Side-chain replacements in a nanobody modelled against a dioxygenase ferredoxin subunit

The target was the anthranilate 1,2-dioxygenase ferredoxin subunit from Blastopirellula.

Target sequence: MFVPLARREDLLPHEVLFRVCGEEWIGLYQLGGQVFAIDARCPHAGALLTRGEVCDGVLSCPIHHWRFRLSDGKYLDEDAPRHDLRMFPIRVVDGQIEVDLPEA

Starting nanobody (VHH), numbered sequentially along the chain: QVQLQESGGGLVQPGGSLRLSCAASGDISGLVILGWYRQSPGKQRELVATIFLGIKGNHVYSVKGRFTISRENAKNAWYLQMNSLKPEDTGVYYCHALDRNDVDSWGQGTQVTVSS

Backbone model:
Amino acid sequence: MFVPLARREDLLPHEVLFRVCGEEWIGLYQLGGQVFAIDARCPHAGALLTRGEVCDGVLSCPIHHWRFRLSDGKYLDEDAPRHDLRMFPIRVVDGQIEVDLPEA
Amino acid sequence: QVQLQESGGGLVQPGGSLRLSCAASGDISGLVILGWYRQSPGKQRELVATIFLGIKGNHVYSVKGRFTISRENAKNAWYLQMNSLKPEDTGVYYCHALDRNDVDSWGQGTQVTVSS
């Protein structure tokens, strides 16, 4: 179900928005004007990824520096797909970022 | 906003232990992260330990195995147990909370000094 989580204008360049909806912790990012929604909890130890650094579309976890490609969630430090970030489908409708979240 | 106050700091010899307490005033139902940070002389504030509060269960993380964060059930308090203390653990320790609106709350800090 698509849920409005933020206005598009609130997601500034080089910034991230953190939102909690039910059991889901969501990070909202933009790369080249395109919006991405990630599961904000690092699959390693549950750290809050929205407090990590982003460089060239790569997010580094602030705790153990695991690296993820933001465009698709791919874990980059080794060939281990089980460590990929969960990504959520998004759409922008009438200036709202809507994220497709599981129903409670 | 939640207000936080630390207690339990002090002077301890190397190899000793301390237990820090963080008391929160206000409604903690909106908090999603509880934690402890420290700031050593000449360094930036760094994470020590954290609890990620979840509906399905909590996840606990500590940077050092000698340090353990804990929370008493349904209380407005959480703790940092510090064992086998070393001089490099000297610094000001801050309790931390993050709410669901991404707002940080910080205590004013408690000094921990580990000196031979």

All structures and binding outcomes were computational predictions, and none was measured.

The first variant combined L53I in the binder's CDR2 with D99T in CDR3. L53 had only grazed target W25, and D99 target F18. The pair was predicted to bind more weakly than the starting design, which remained the template. No reliable pose emerged, and such marginal contacts did not explain the loss.

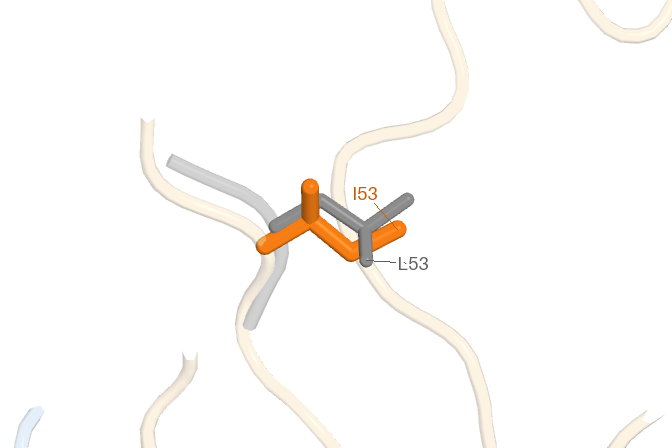
L53I, with no target residue close enough to draw; close-ups show old side chains in gray, new ones in orange and target residues in blue. The close-ups each come from a single predicted structure, whose polar contacts are dashed; only those that persist from model to model count as bonds in the text.

I33L altered a CDR1 residue that lay against target W25 and L48. Predicted affinity fell, and the binder could not be placed with confidence. Leucine matches isoleucine in size but branches farther from the backbone, a shape that may have fitted poorly in this template.

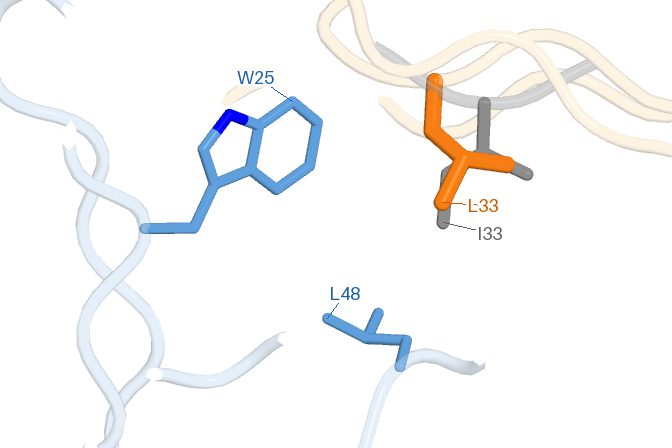
I33L beside target W25 and L48.

L53M was tested alone, at the position that skimmed target W25. Predicted affinity was essentially unchanged, and the template was kept. Methionine made the same faint contact, while binder V32 lost its packing on target F18. The flexible chain appeared to be tolerated without adding anything useful.

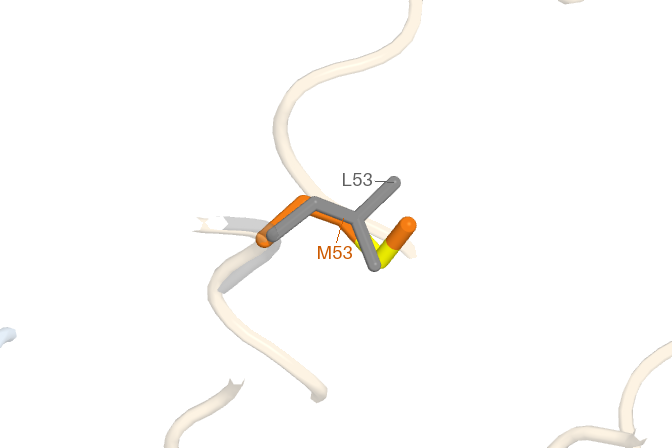
L53M, with no target residue within drawing distance.

K56D reversed the charge of a CDR2 residue that lightly touched target E23. The replacement was predicted to impair binding and gave no dependable pose. Repulsion between the new aspartate and the target glutamate was a plausible cause.

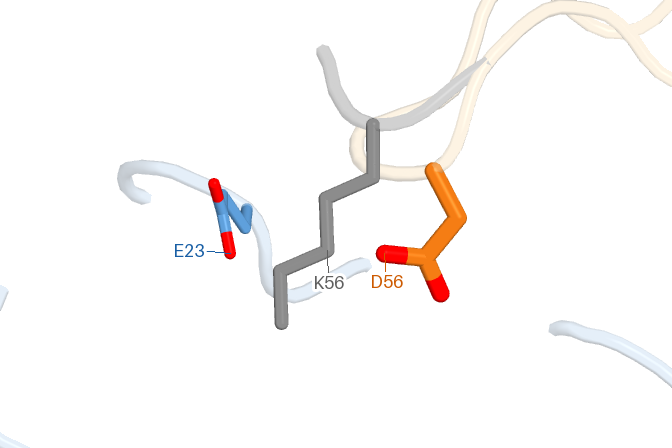
K56D near target E23, with the variant laid onto the template's pose.

In L53F+L98A+D104P, binder D104 had formed a salt bridge with target R51. L98 had brushed target F18, L48 and R51, and L53 target W25. The result was a large predicted loss, with no convincing pose. Proline cannot form a salt bridge and restricts the backbone, while alanine offers less hydrophobic surface, but the three effects could not be separated.

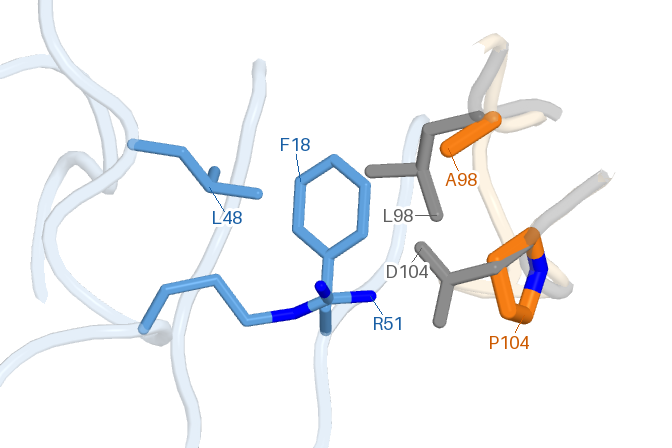
L98A and D104P near target F18, L48 and R51, superimposed on the template's pose.

R100L replaced a CDR3 arginine that rested on target V20. This variant was predicted to bind more weakly, and its placement was uncertain. Although leucine might seem a natural partner for valine, the result suggested that arginine's reach or polar end mattered here.

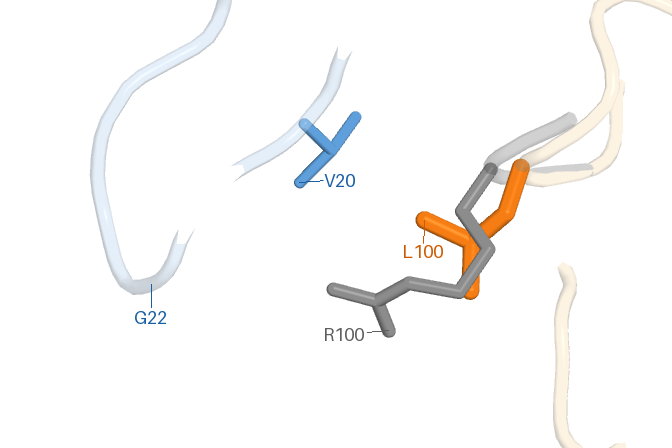
R100L beside target V20 and G22.

H59T+D102N+D104N changed three polar residues. Binder H59 had hydrogen-bonded to target R41, both aspartates had formed salt bridges with target R51, and D102 had also packed against target F18. Predicted affinity fell sharply, and no trustworthy complex was obtained. Asparagine keeps roughly the shape of aspartate without its charge, so weaker attraction to R51 was a likely factor, although H59T may have contributed.

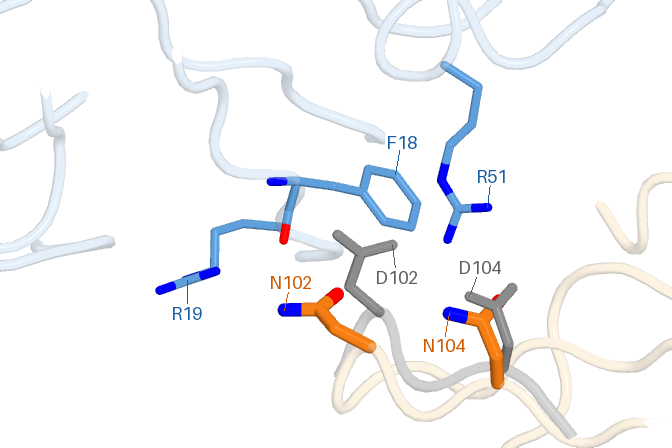
D102N and D104N near target F18, R19 and R51, overlaid on the template's pose.

L53W+R100F+D102I introduced hydrophobic side chains where L53 had grazed target W25, R100 had met target V20, and D102 had engaged target F18 and R51. Predicted affinity was far lower, and the pose was unresolved. The added bulk evidently did not make up for removing two charged residues, one of them a partner of R51, though no single replacement could be blamed.

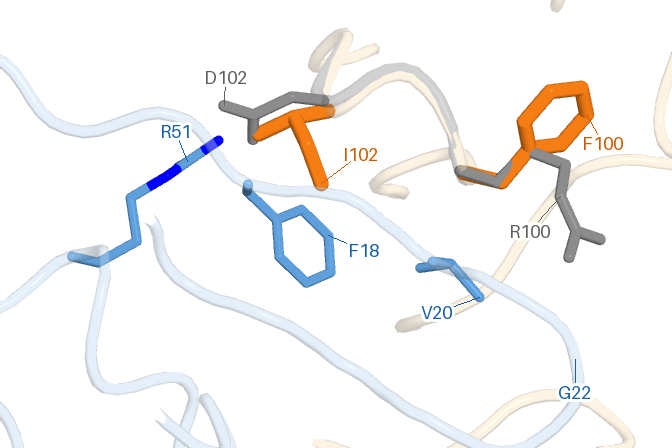
D102I and R100F near target F18, V20, G22 and R51, laid onto the template's pose.

V32W enlarged a CDR1 residue that sat against target F18 and W25. It was predicted to impair binding severely and yielded no reliable pose. The space beside these aromatic rings probably accommodated valine but not an indole.

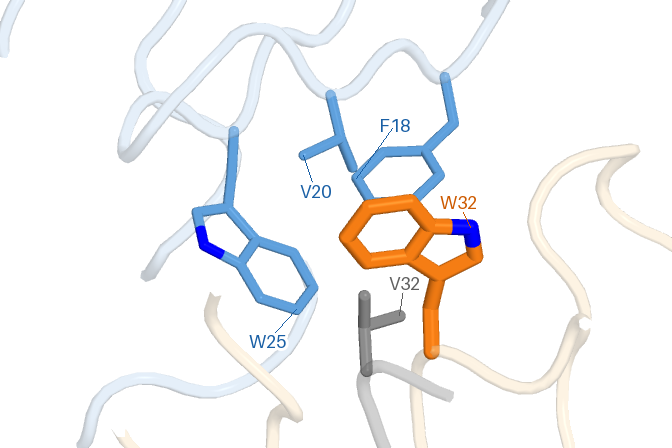
V32W with target F18, V20 and W25.

F52M replaced the CDR2 ring that lay on target G46 and A47. Predicted affinity stayed about level, so the starting design remained the template. Methionine kept those contacts and reached target W25 and L48. Elsewhere, binder D102 gained a hydrogen bond to the backbone of target F18, while V32 lost its packing on target W25. The gains and losses may have offset each other.

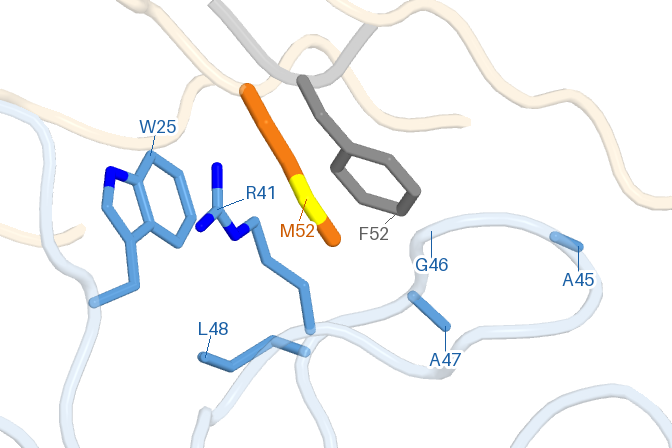
F52M among target W25, R41, A45, G46, A47 and L48.

In L31I+F52W+K56R, binder L31 had made no persistent target contact, F52 had covered target G46 and A47, and K56 had lightly touched target E23. The variant was predicted to bind more tightly and became the template. In a shifted pose, W52 packed against target W25, A40, R41, G46 and L48 and hydrogen-bonded to the G46 backbone. R56 lay against target E23 and A104, with a hydrogen bond from its backbone to E23, while I31 still made no steady contact.

The shift brought binder L47, H59 and Y61 against target A47, W25 and A45, respectively. V32 and I33 lost their packing on target W25, as did Y61 on target I63. Tryptophan's broad ring and hydrogen-bond donor offered a plausible explanation for the gain, but its share could not be separated from those of the other replacements.

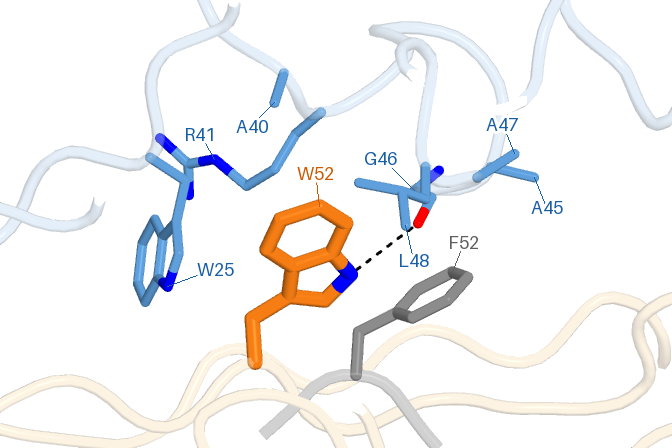
F52W among target W25, A40, R41, A45, G46, A47 and L48.

I55T+R100G was made on this new template, where I55 packed against target G22 and hydrogen-bonded through its backbone to target E23, and R100 only skimmed target F18 and V20. Predicted affinity dropped steeply. T55 kept the backbone bond and added another to E23 but lost the G22 packing, and G100 merely grazed F18. Lost packing, or a CDR3 loosened by glycine, may have outweighed the extra hydrogen bond.

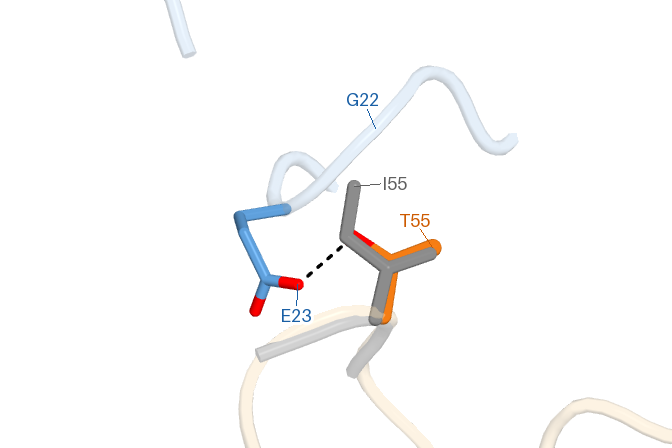
I55T beside target G22 and E23.

I33L was then retested, with I33 now packing only against target L48. Predicted affinity rose, and the replacement was carried forward. L33 kept the L48 contact, binder V32 regained target W25, and binder T50 formed a hydrogen bond to the backbone of target G46. W52 exchanged its packing on G46 for target F18. Since the same replacement had given a predicted loss earlier, its value probably depended on the shifted pose around W52.

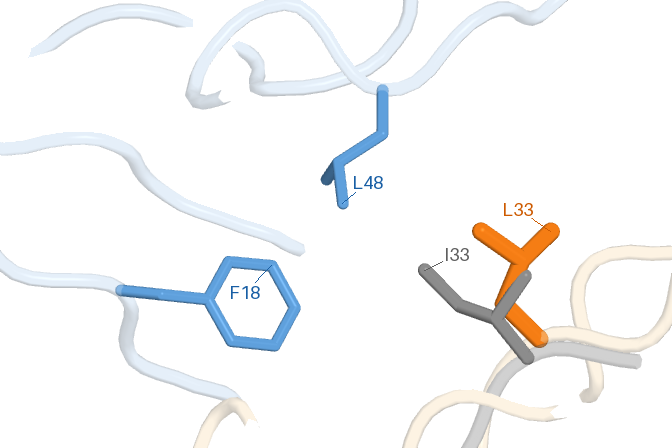
I33L with target F18 and L48.

W52H shrank the residue that packed against target F18, W25, R41 and L48 and hydrogen-bonded to the G46 backbone. The variant was predicted to bind much more weakly. The pose moved, with H52 lying against target W25, A47 and L48 and bonding to the L48 backbone instead. Binder L98 gained contact with target R51, but L47 lost target A47 and I63, and T50 lost its bond to G46. The smaller, more polar ring seemed unable to hold the arrangement that tryptophan supported.

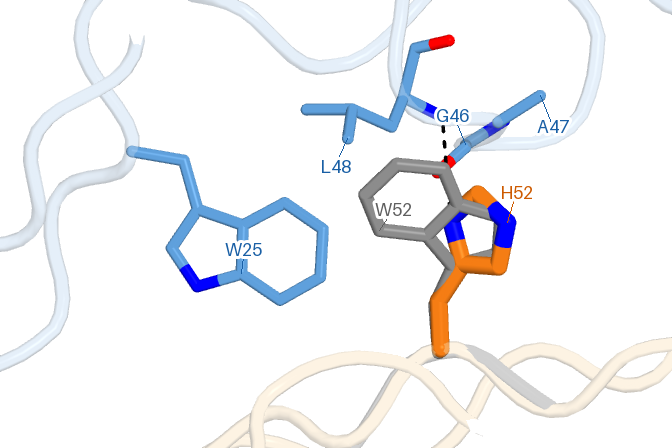
W52H near target W25, G46, A47 and L48, with the template binder laid onto the new pose.

G54E+D99E involved two peripheral binder residues, G54 having brushed target E23 and W25, and D99 target F18. A large predicted loss followed, without a credible pose. A glutamate at position 54 may have crowded the CDR2 turn or repelled E23, but D99E could not be excluded as a cause.

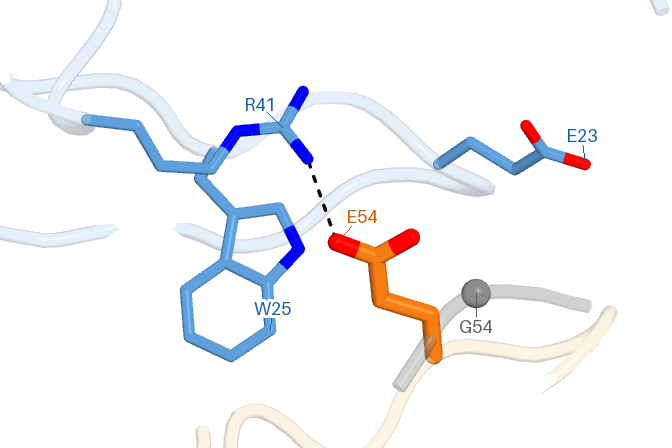
G54E near target E23, W25 and R41.

In T50V+I55L+D104L, binder T50 had hydrogen-bonded to the backbone of target G46, I55 had contacted target G22 and E23, and D104 had paired with target R51. Predicted affinity was much lower, and the binder could not be positioned reliably. Valine lacks threonine's hydroxyl and leucine lacks aspartate's charge, so the loss of either polar interaction could have contributed.

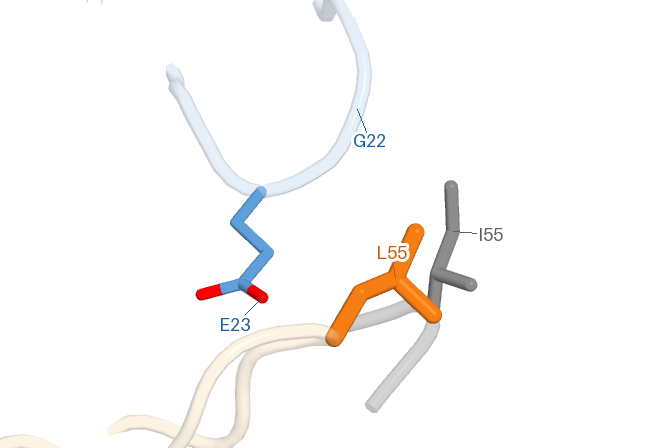
I55L beside target G22 and E23.

I55E placed an acidic side chain at the position that packed against target G22 and bonded through its backbone to target E23. It was predicted to improve binding and entered the template. E55 preserved both interactions, and W52 recovered its packing on target G46. The contacts gave no clear reason for the gain, since the new carboxylate found no charged partner and lay near an acidic target residue.

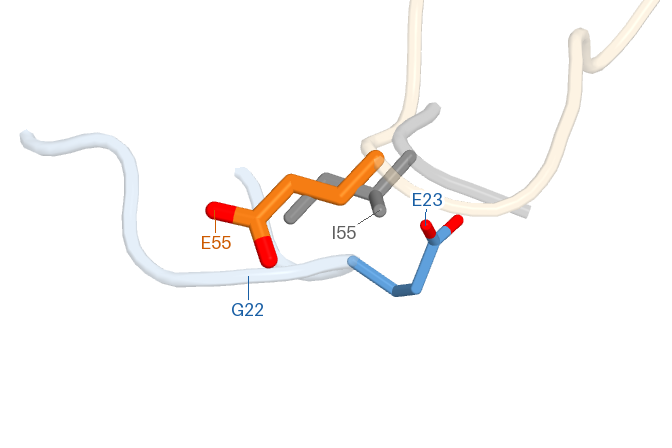
I55E beside target G22 and E23.

G57S+D99T changed residues that had only slight contact, G57 with target E23 and D99 with target F18. Predicted affinity was higher, and both replacements were retained. S57 hydrogen-bonded to E23 through its backbone and side chain, whereas T99 still only grazed F18. The new bonds made serine the likelier contributor, although neither replacement was tested alone.

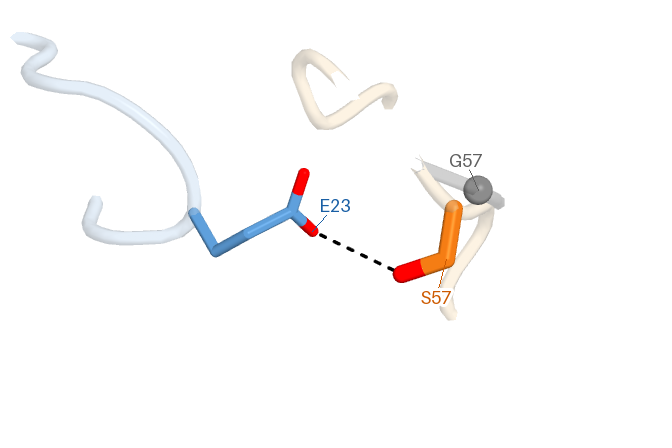
G57S beside target E23.

The best design overall was L31I+I33L+F52W+I55E+K56R+G57S+D99T. It was predicted to bind far more tightly than the starting nanobody, and its interface was modelled with confidence.

Final sequence: QVQLQESGGGLVQPGGSLRLSCAASGDISGIVLLGWYRQSPGKQRELVATIWLGERSNHVYSVKGRFTISRENAKNAWYLQMNSLKPEDTGVYYCHALTRNDVDSWGQGTQVTVSS

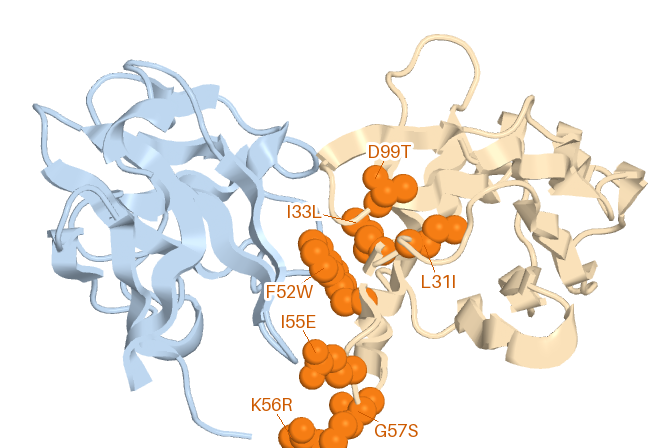
The final complex, with the target in pale blue, the binder in pale orange and side chains that differ from the start as orange spheres.

Overall, the predictions favored a hydrophobic center on target F18, W25 and L48. Binder W52 spanned this patch and hydrogen-bonded to the backbone of target G46, as did binder T50. Around it, the preferred side chains were aliphatic, with a compact valine at position 32, leucine at 98, and leucine at 33 in the W52-containing template. Framework L47 and Y61 extended the interface over target A45 to A47.

At the edges, the predictions favored polar partners. Target E23 took hydrogen bonds from the backbone of binder residues 55 to 57 and from the S57 and H59 side chains, with glutamate preferred at 55 and a basic residue at 56. Target R51 was paired with binder D102 and D104, and target V20 with binder R100. The changes to avoid, on these predictions, were tryptophan at 32, histidine at 52, aspartate at 56 and leucine at 100. Removing the acidic partners of R51 also appeared unfavorable, although it was tested only alongside other replacements.